# A nanobody against a Hymenobacter cupin

The target was a cupin domain-containing protein from Hymenobacter, possibly a single domain of it: MTRSTPAFRPATDLTWEKTAPGVRRTLIAYNDDLLLVKIEFEAGAVGTLHHHAHSQISYVESGEFTVTVGEETRILHAGDSFYAAPNVPHSVMARQAGTLLDSFSPLREDFLPPSK

The starting binder was this nanobody, numbered sequentially along its chain: QVQLQESGGGLVQAGGSLRLSCAASGTIISENPMGWYRQAPGKQREWVAGILTNGITNYADFVKGRFTISRDNAKNTVFLQMNSLKPEDTAVYYCNRLRVVGDFKEGPWGKGTQVTVSS

Modelled complex:
């Protein structure tokens, strides 16, 4: 059986979770193959260097981020994106309060609420 | 128990320089992303600069190249070199761990060190 969200995800249905002081995250939509996440950062908040088997594309909705992918570091602005191939180390640091849209394939099961 | 002791503040004329220090105990600076924050009277505390465990540095936009964060892992100390100071930099400066996605650890704040920039 596949896990999935409903076909339509009005913003009012989204559930936000604090993941650190000044950082919150919501799972916008998913099934076993795809996940879209929105993460809001206060200035100076960090997604520390990590890697995972999931492919990741991230889009800067607002703000500015210092982003490292592999051995390259860039400053990304609203409208910019980065791609982390499977197992490629990456990190982000908000230079201003801002928002990332993160997509993953396959599903990041570690982001789901614990099963009952 | 984490303790953070900031020092190096003072009164300086606009255009001057100061070097702030943050001595840490109960935590290992090289194992934590660290930062400097500041709070002016009547304002919320705001992030100024950060240094990641891999040594990558990042700065708030208002810094505009005037400040440099660094660390000495052997002394377990973080520094902020502040050049070309402006009156709007007047604040109490604090060091602390940066906010990390997925990590709710909040170390206690130190007393901070006052920086006052006169025109």

No binding was measured, and every structure and outcome described here is a computed prediction.

## CDR3 beside target Pro21 and Glu42

Trial 1 changed binder Arg99 to Phe and Glu106 to Val, and predicted binding held about level with the baseline, which was then the starting design. Arg99 had lain against target Pro21, Glu42 and Ala45, forming a salt bridge with Glu42. Phe lost Glu42 but kept the other packing and a backbone hydrogen bond to target Val46, while Val106 rested on Pro21 as Glu had. The salt bridge thus appeared dispensable, although a new hydrogen bond from binder Asn58 to the backbone of target Ala94 may have compensated. Neither mutation was kept.

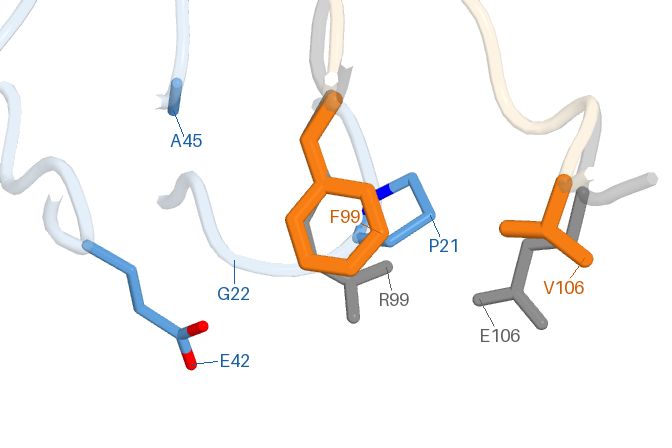
Arg99 to Phe and Glu106 to Val near target Pro21, Glu42 and Ala45, with old side chains in gray, new ones in orange and target residues in blue. The close-ups each come from a single predicted structure, whose polar contacts are dashed; the text counts only contacts that most of the models share.

In trial 2, the Arg99 to Gly variant was predicted to bind less avidly than the baseline. The backbone bond to target Val46 survived, but the packing on Pro21, Glu42 and Ala45 disappeared, and binder Phe104 came away from target Ala20. Set beside trial 1, this suggested that position 99 needed some nonpolar surface, or less flexibility than glycine brings, more than it needed a charge. Arg99 stayed.

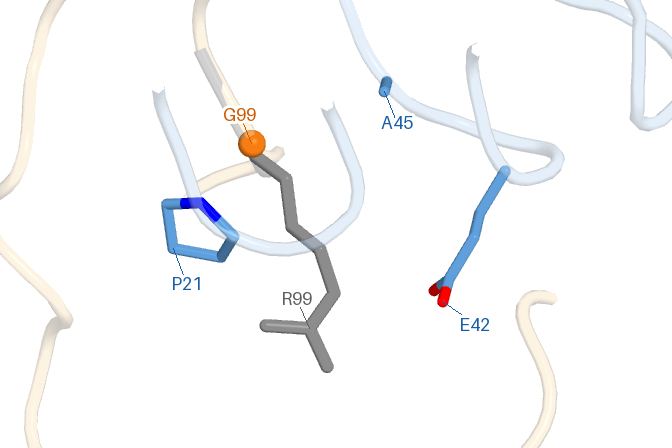
Arg99 to Gly, with target Pro21, Glu42 and Ala45.

## The patch at target Val46 and Met93

In trial 3, the binder bearing Gly50 to Ser and Leu52 to Phe was expected to stick far worse than the baseline. In CDR2, Gly50 had only grazed target Met93, while Leu52 had covered Val46 and Met93. The variant could not be placed reliably, so its contacts were unknown. Both replacements added bulk and might have crowded this hydrophobic patch. The pair was discarded.

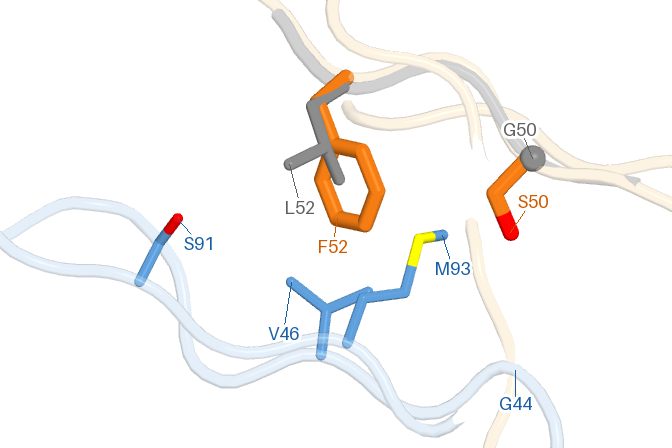
Gly50 to Ser and Leu52 to Phe, overlaid on the baseline pose near target Val46, Ser91 and Met93.

Trial 4 changed Leu98 to Gly, and the baseline was predicted to be much the better binder. Leu98 had reached from CDR3 onto the same target residues, Val46 and Met93, and without it no dependable binding position emerged. Because this mutation came alone, it showed that Leu98 mattered, probably by shielding the patch from water and perhaps by steadying the loop. The leucine was retained.

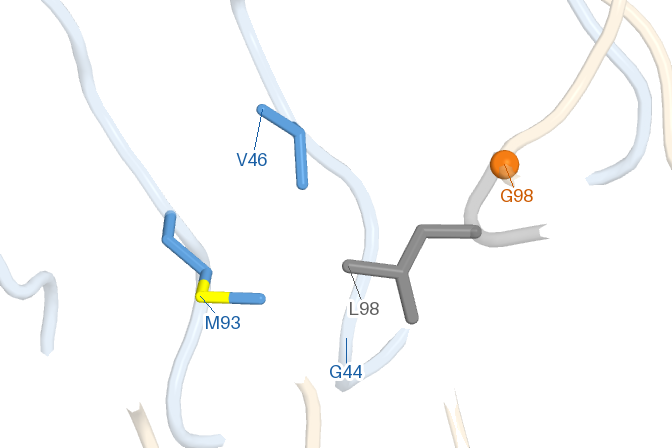
Leu98 to Gly, overlaid on the baseline pose near target Gly44, Val46 and Met93.

## CDR3 around target Thr19 and Arg25

Trial 5 combined Arg99 to Pro with Val101 to Tyr, a pair predicted to enhance affinity. Val101 had touched target Phe41 and Gly47. The larger Tyr reached Thr19, Val23, Arg25 and Ile39, and hydrogen-bonded to Arg25. Pro99 gave up the salt bridge but still leaned on target Ala45, and both positions kept their backbone bonds to Val46. The ring plausibly filled space that valine could not, while proline may have stiffened the loop, but their contributions could not be separated. This variant became the baseline.

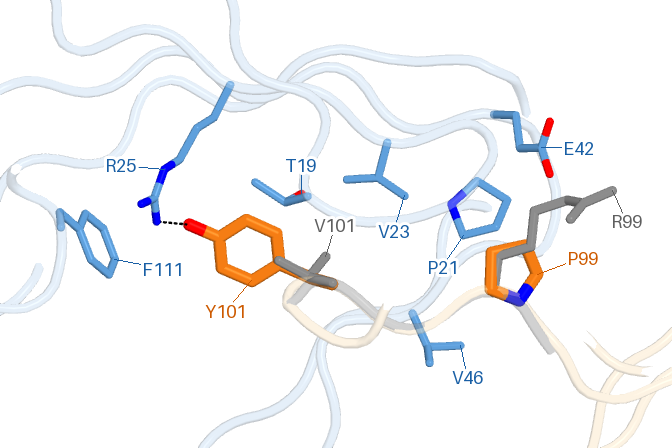
Arg99 to Pro and Val101 to Tyr, with target Thr19, Pro21, Val23, Arg25, Glu42 and Val46.

Trial 6 changed Tyr59 to Val and Tyr101 to Phe, and modelled binding stayed about the same. Phe101 kept the ring's packing but, lacking a hydroxyl, lost the hydrogen bond to target Arg25. In CDR2, Tyr59 had just brushed target Arg95, whereas Val59 bonded to it through the backbone. Binder Asp61 also gained a salt bridge with Arg95 and a hydrogen bond to target Gln96. The ring seemed more important than its hydroxyl, though these gains could have masked a loss. The baseline was unchanged.

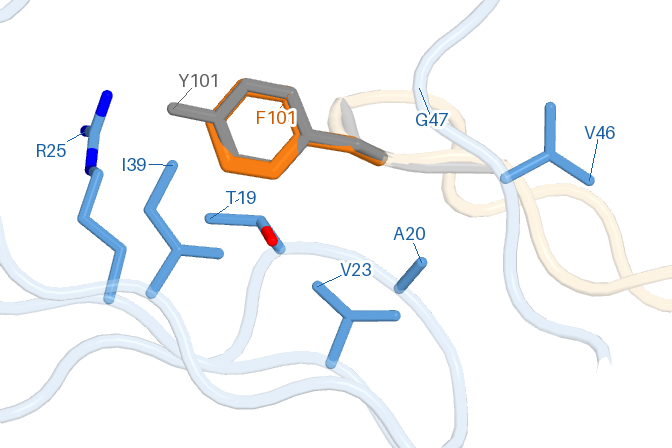
Tyr101 to Phe among target Thr19, Val23, Arg25 and Ile39.

In trial 7, the Phe104 to Pro variant was predicted to bind more avidly than the baseline. Phe104 had rested on target Lys18, Thr19 and Ala20, whereas Pro made only glancing contact with Thr19, Ala20 and Pro21. Nearby, the backbone of binder Gly102 gained a further hydrogen bond to Thr19. Proline restricts backbone rotation, so it may have held the loop in a shape suited to this target strand, outweighing the lost packing. Pro104 joined the baseline.

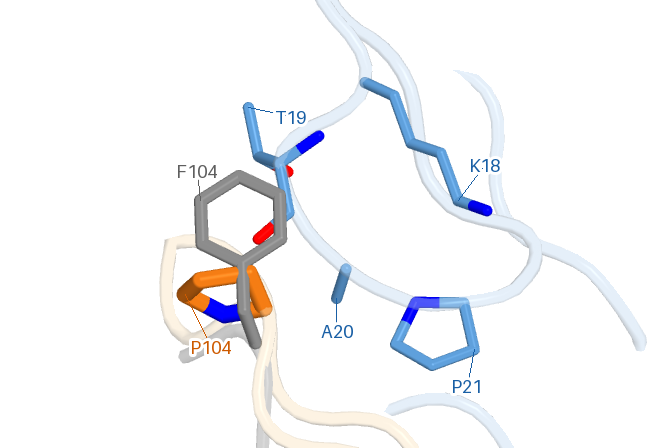
Phe104 to Pro beside target Lys18, Thr19, Ala20 and Pro21.

## Where CDR2 and CDR3 meet the target

In trial 8, the binder carrying Asn58 to Thr and Tyr101 to Arg was expected to hold the target far less well than the baseline. Asn58 had hydrogen-bonded to target Thr66 and Arg95 and touched Met93, while Tyr101 had occupied the largely nonpolar site beside Arg25. The variant's placement was too uncertain to interpret. Bringing a positive charge toward Arg25 was a plausible cause, although Thr58 might have contributed. Both were dropped.

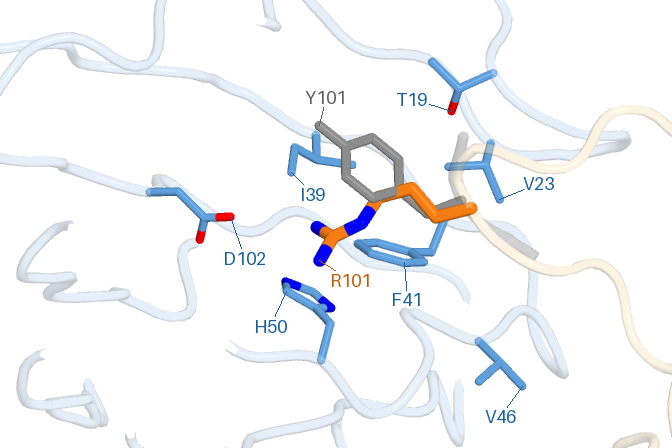
Tyr101 to Arg, with target Thr19, Val23, Ile39, Phe41 and Val46.

Trial 9 paired Leu52 to Pro with Pro99 to Glu, and the computed result left the baseline far ahead. Leu52 had covered target Val46 and Met93, and Pro99 was by then touching Pro21 as well as Ala45. No trustworthy complex emerged. Proline could have distorted CDR2, and Glu99 would have brought a negative charge near target Glu42, so either might have been responsible. Neither was adopted.

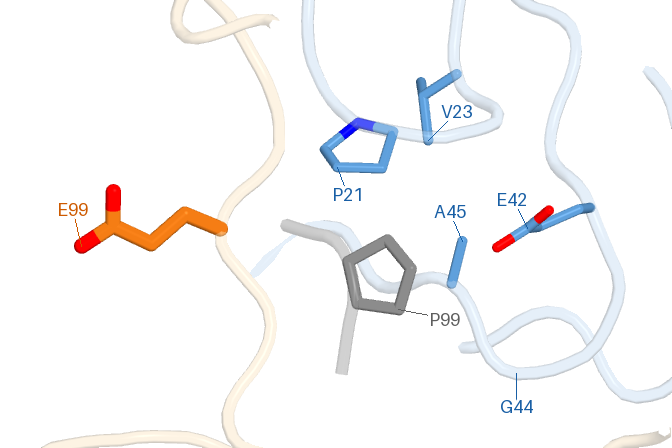
Pro99 to Glu, overlaid on the baseline pose near target Pro21, Glu42 and Ala45.

Trial 10 introduced Pro33 to Ala and Leu52 to Lys, which together were predicted to lower affinity sharply. Pro33, in CDR1, had sat against target Val46 and Thr48, sharing Val46 with Leu52. The variant found no convincing position on the target. Burying lysine's charge on a hydrophobic patch would be costly, and alanine offered less surface and rigidity than proline. The baseline stood.

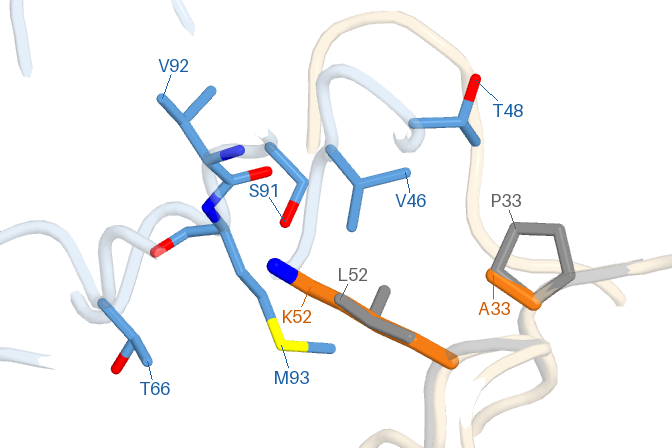
Pro33 to Ala and Leu52 to Lys, overlaid on the baseline pose near target Val46, Thr48 and Met93.

Trial 11 changed Leu52 to Val and Asn58 to Gln, and predicted binding worsened greatly. The shorter Val52 still touched target Val46 but no longer reached Met93. Gln58 kept the hydrogen bond to target Thr66, but merely lay against Arg95 where Asn had bonded to it. Further away, binder Pro33 and Val100 lost Val46, and Gly102 lost its extra bond to Thr19. Even these conservative changes seemed to unsettle the wider interface, and new contacts from binder Trp47 and Asp61 did not make up for it. The pair was set aside.

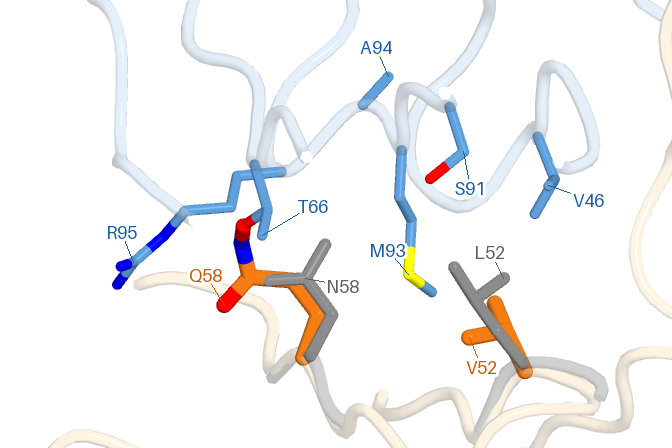
Leu52 to Val and Asn58 to Gln, with target Val46, Thr66, Met93 and Arg95.

In trial 12, the variant with Tyr59 to Leu and Leu98 to Lys was predicted to bind far less avidly than the baseline. Tyr59 had hardly engaged target Arg95, whereas Leu98 had pressed on Val46. The new contacts could not be modelled with confidence. Since position 59 had tolerated valine in trial 6, a charge replacing the hydrophobic Leu98 was the likelier culprit. Neither mutation was carried forward.

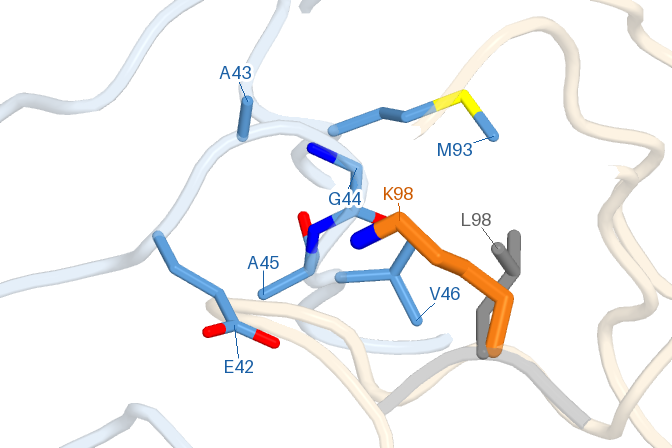
Leu98 to Lys, overlaid on the baseline pose near target Gly44, Val46 and Met93.

In trial 13, the binder bearing Ile56 to Val and Pro99 to Arg was expected to stick less well than the baseline. Shortening Ile56 removed its contact with target Thr68. Arg99 touched the same target residues as Pro, without recovering its original salt bridge to Glu42. Binder Leu52 also slipped off Met93, and Pro33 and Val100 off Val46. The fit appeared looser, whether from a smaller CDR2 side chain or a more flexible CDR3. Ile56 and Pro99 remained.

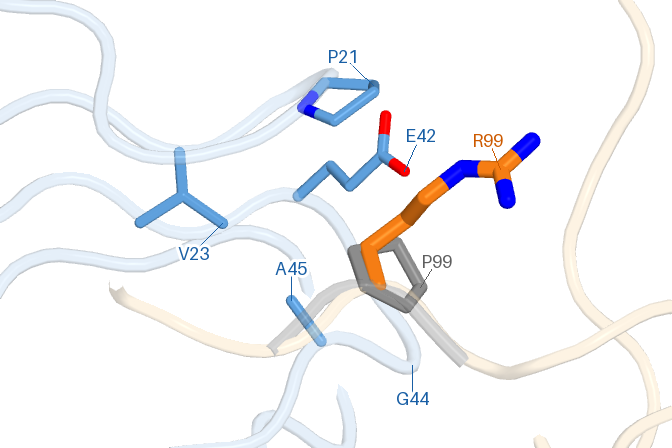
Pro99 to Arg, with target Pro21, Glu42 and Ala45.

Trial 14 combined Tyr59 to Gln with Pro99 to Glu, and the baseline was again predicted to be by far the better binder. Tyr59 had been marginal at target Arg95, while Pro99 had lain on Pro21 and Ala45. No reliable arrangement was found for the variant. Glu99 had now accompanied a large loss with two different partners, which supported repulsion from target Glu42 without isolating it. The baseline was kept.

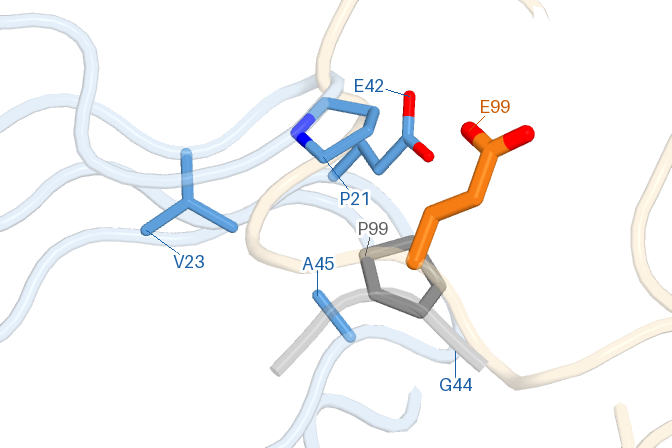
Pro99 to Glu, overlaid on the baseline pose beside target Pro21, Val23, Glu42 and Ala45.

## The base and tip of CDR3

Trial 15 introduced Leu98 to Tyr and Pro104 to Met, a combination computed to reduce affinity greatly. Leu98 had contacted target Val46, and Pro104 had skimmed Thr19, Ala20 and Pro21. How the variant would sit was unresolved. Tyrosine may have been too large for position 98, and methionine would have released proline's restraint on the loop. Both were discarded.

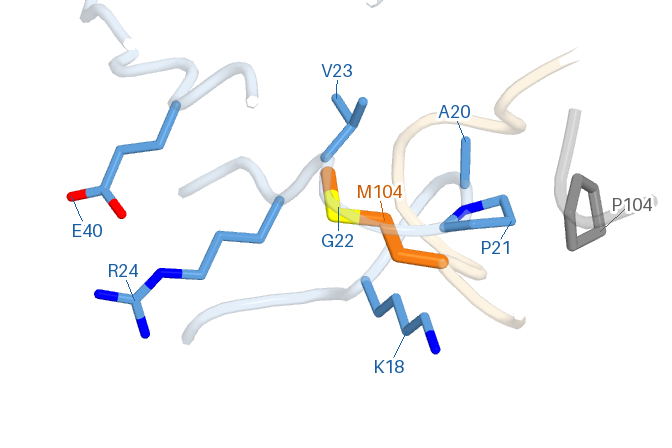
Pro104 to Met, overlaid on the baseline pose near target Lys18, Ala20 and Pro21.

Trial 16 changed Gly102 to Ala and Pro104 to Gly, and predicted binding worsened. Ala102 kept the backbone-to-backbone bond with target Thr19 but lost the additional bond that had appeared in trial 7. Gly104 still grazed Thr19 and Ala20, but no longer Pro21. Loop shape offered an explanation for either mutation, since glycine allows backbone angles that alanine disfavors and proline fixes angles that glycine leaves free. Gly102 and Pro104 stayed.

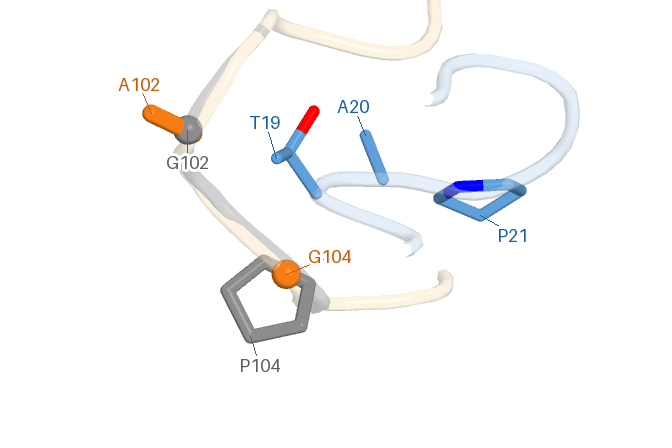
Gly102 to Ala and Pro104 to Gly, with target Thr19, Ala20 and Pro21.

In trial 17, the variant with Leu98 to Phe and Asp103 to Tyr was predicted to bind much less avidly than the baseline. Leu98 had met target Val46 through its side chain, and Asp103 had bonded to Thr19 through its backbone. The modelled complex was too doubtful to show new contacts. Together with the glycine, lysine and tyrosine variants, this suggested that position 98 needed leucine's size and shape as well as its hydrophobicity, although Tyr103 could have shared the blame. Neither was kept.

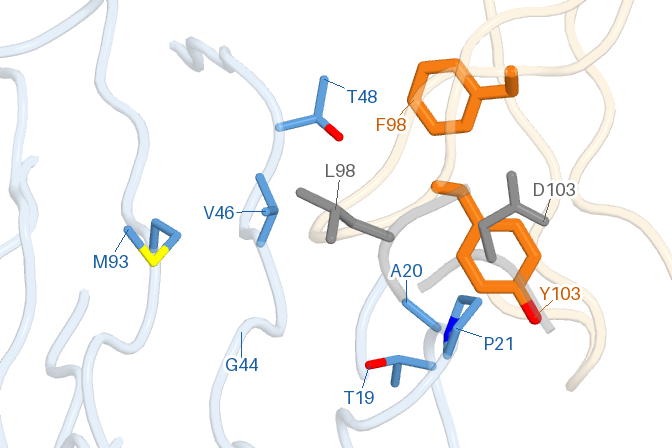
Leu98 to Phe and Asp103 to Tyr, with target Thr19, Ala20, Val46 and Met93.

## CDR2 beside target Arg95

In trial 18, the binder bearing Asn58 to Gly and Gly107 to Trp was expected to stick better than the baseline. Gly58 gave up the hydrogen bonds to target Thr66 and Arg95, retaining only faint contact with Met93 and Arg95. Position 107, in CDR3, made no lasting target contact before or after. Elsewhere, binder Leu98 gained target Gly44, and Pro99 gained Glu42. The contacts at the mutated positions did not explain the gain. Removing Asn58 may have let the binder settle closer, or Trp107 may have supported CDR3. Both were carried forward.

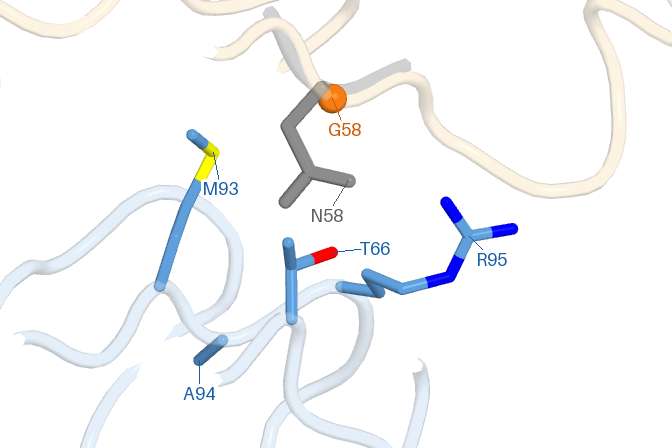
Asn58 to Gly, with target Thr66, Met93, Ala94 and Arg95.

## The whole interface

The trial 18 variant was the best design overall, with a confidently modelled interface and much better predicted binding than the start. It carried Asn58 to Gly, Arg99 to Pro, Val101 to Tyr, Phe104 to Pro and Gly107 to Trp.

Its sequence was: QVQLQESGGGLVQAGGSLRLSCAASGTIISENPMGWYRQAPGKQREWVAGILTNGITGYADFVKGRFTISRDNAKNTVFLQMNSLKPEDTAVYYCNRLPVYGDPKEWPWGKGTQVTVSS

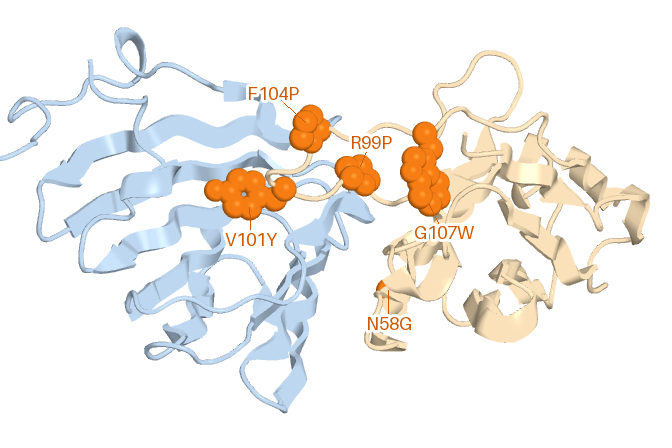
The final complex, with the target in pale blue, the binder in pale orange and the side chains that differ from the start as orange spheres.

The predictions favored a binder that covered the hydrophobic patch at target Val46 and Met93 with Leu52 and Leu98. Binder Trp47 lay alongside on target Ala43, Gly44, Met93 and Arg95, and Val100 on Val46 and Thr48, though neither was varied. Every variant that replaced either leucine fared far worse, but only Leu98 to Gly was tested alone.

They also favored a CDR3 whose backbone bonded to target Val46 through positions 99 and 101, and to Thr19 through 102 and 103. An aromatic ring at 101 suited the site formed by target Thr19, Val23, Arg25 and Ile39, with the hydroxyl apparently optional. Proline at 104 helped by itself, while Pro99, Gly102, Ile56 and the pairing of Gly58 with Trp107 were supported only by combined changes.

The choices to avoid, on these predictions, were resizing or charging either leucine, glycine at 99 and, less certainly, a negative charge at 99 near target Glu42 or a positive one at 101 near Arg25. Close nonpolar packing and a well-shaped loop appeared to count for more than salt bridges or side-chain hydrogen bonds.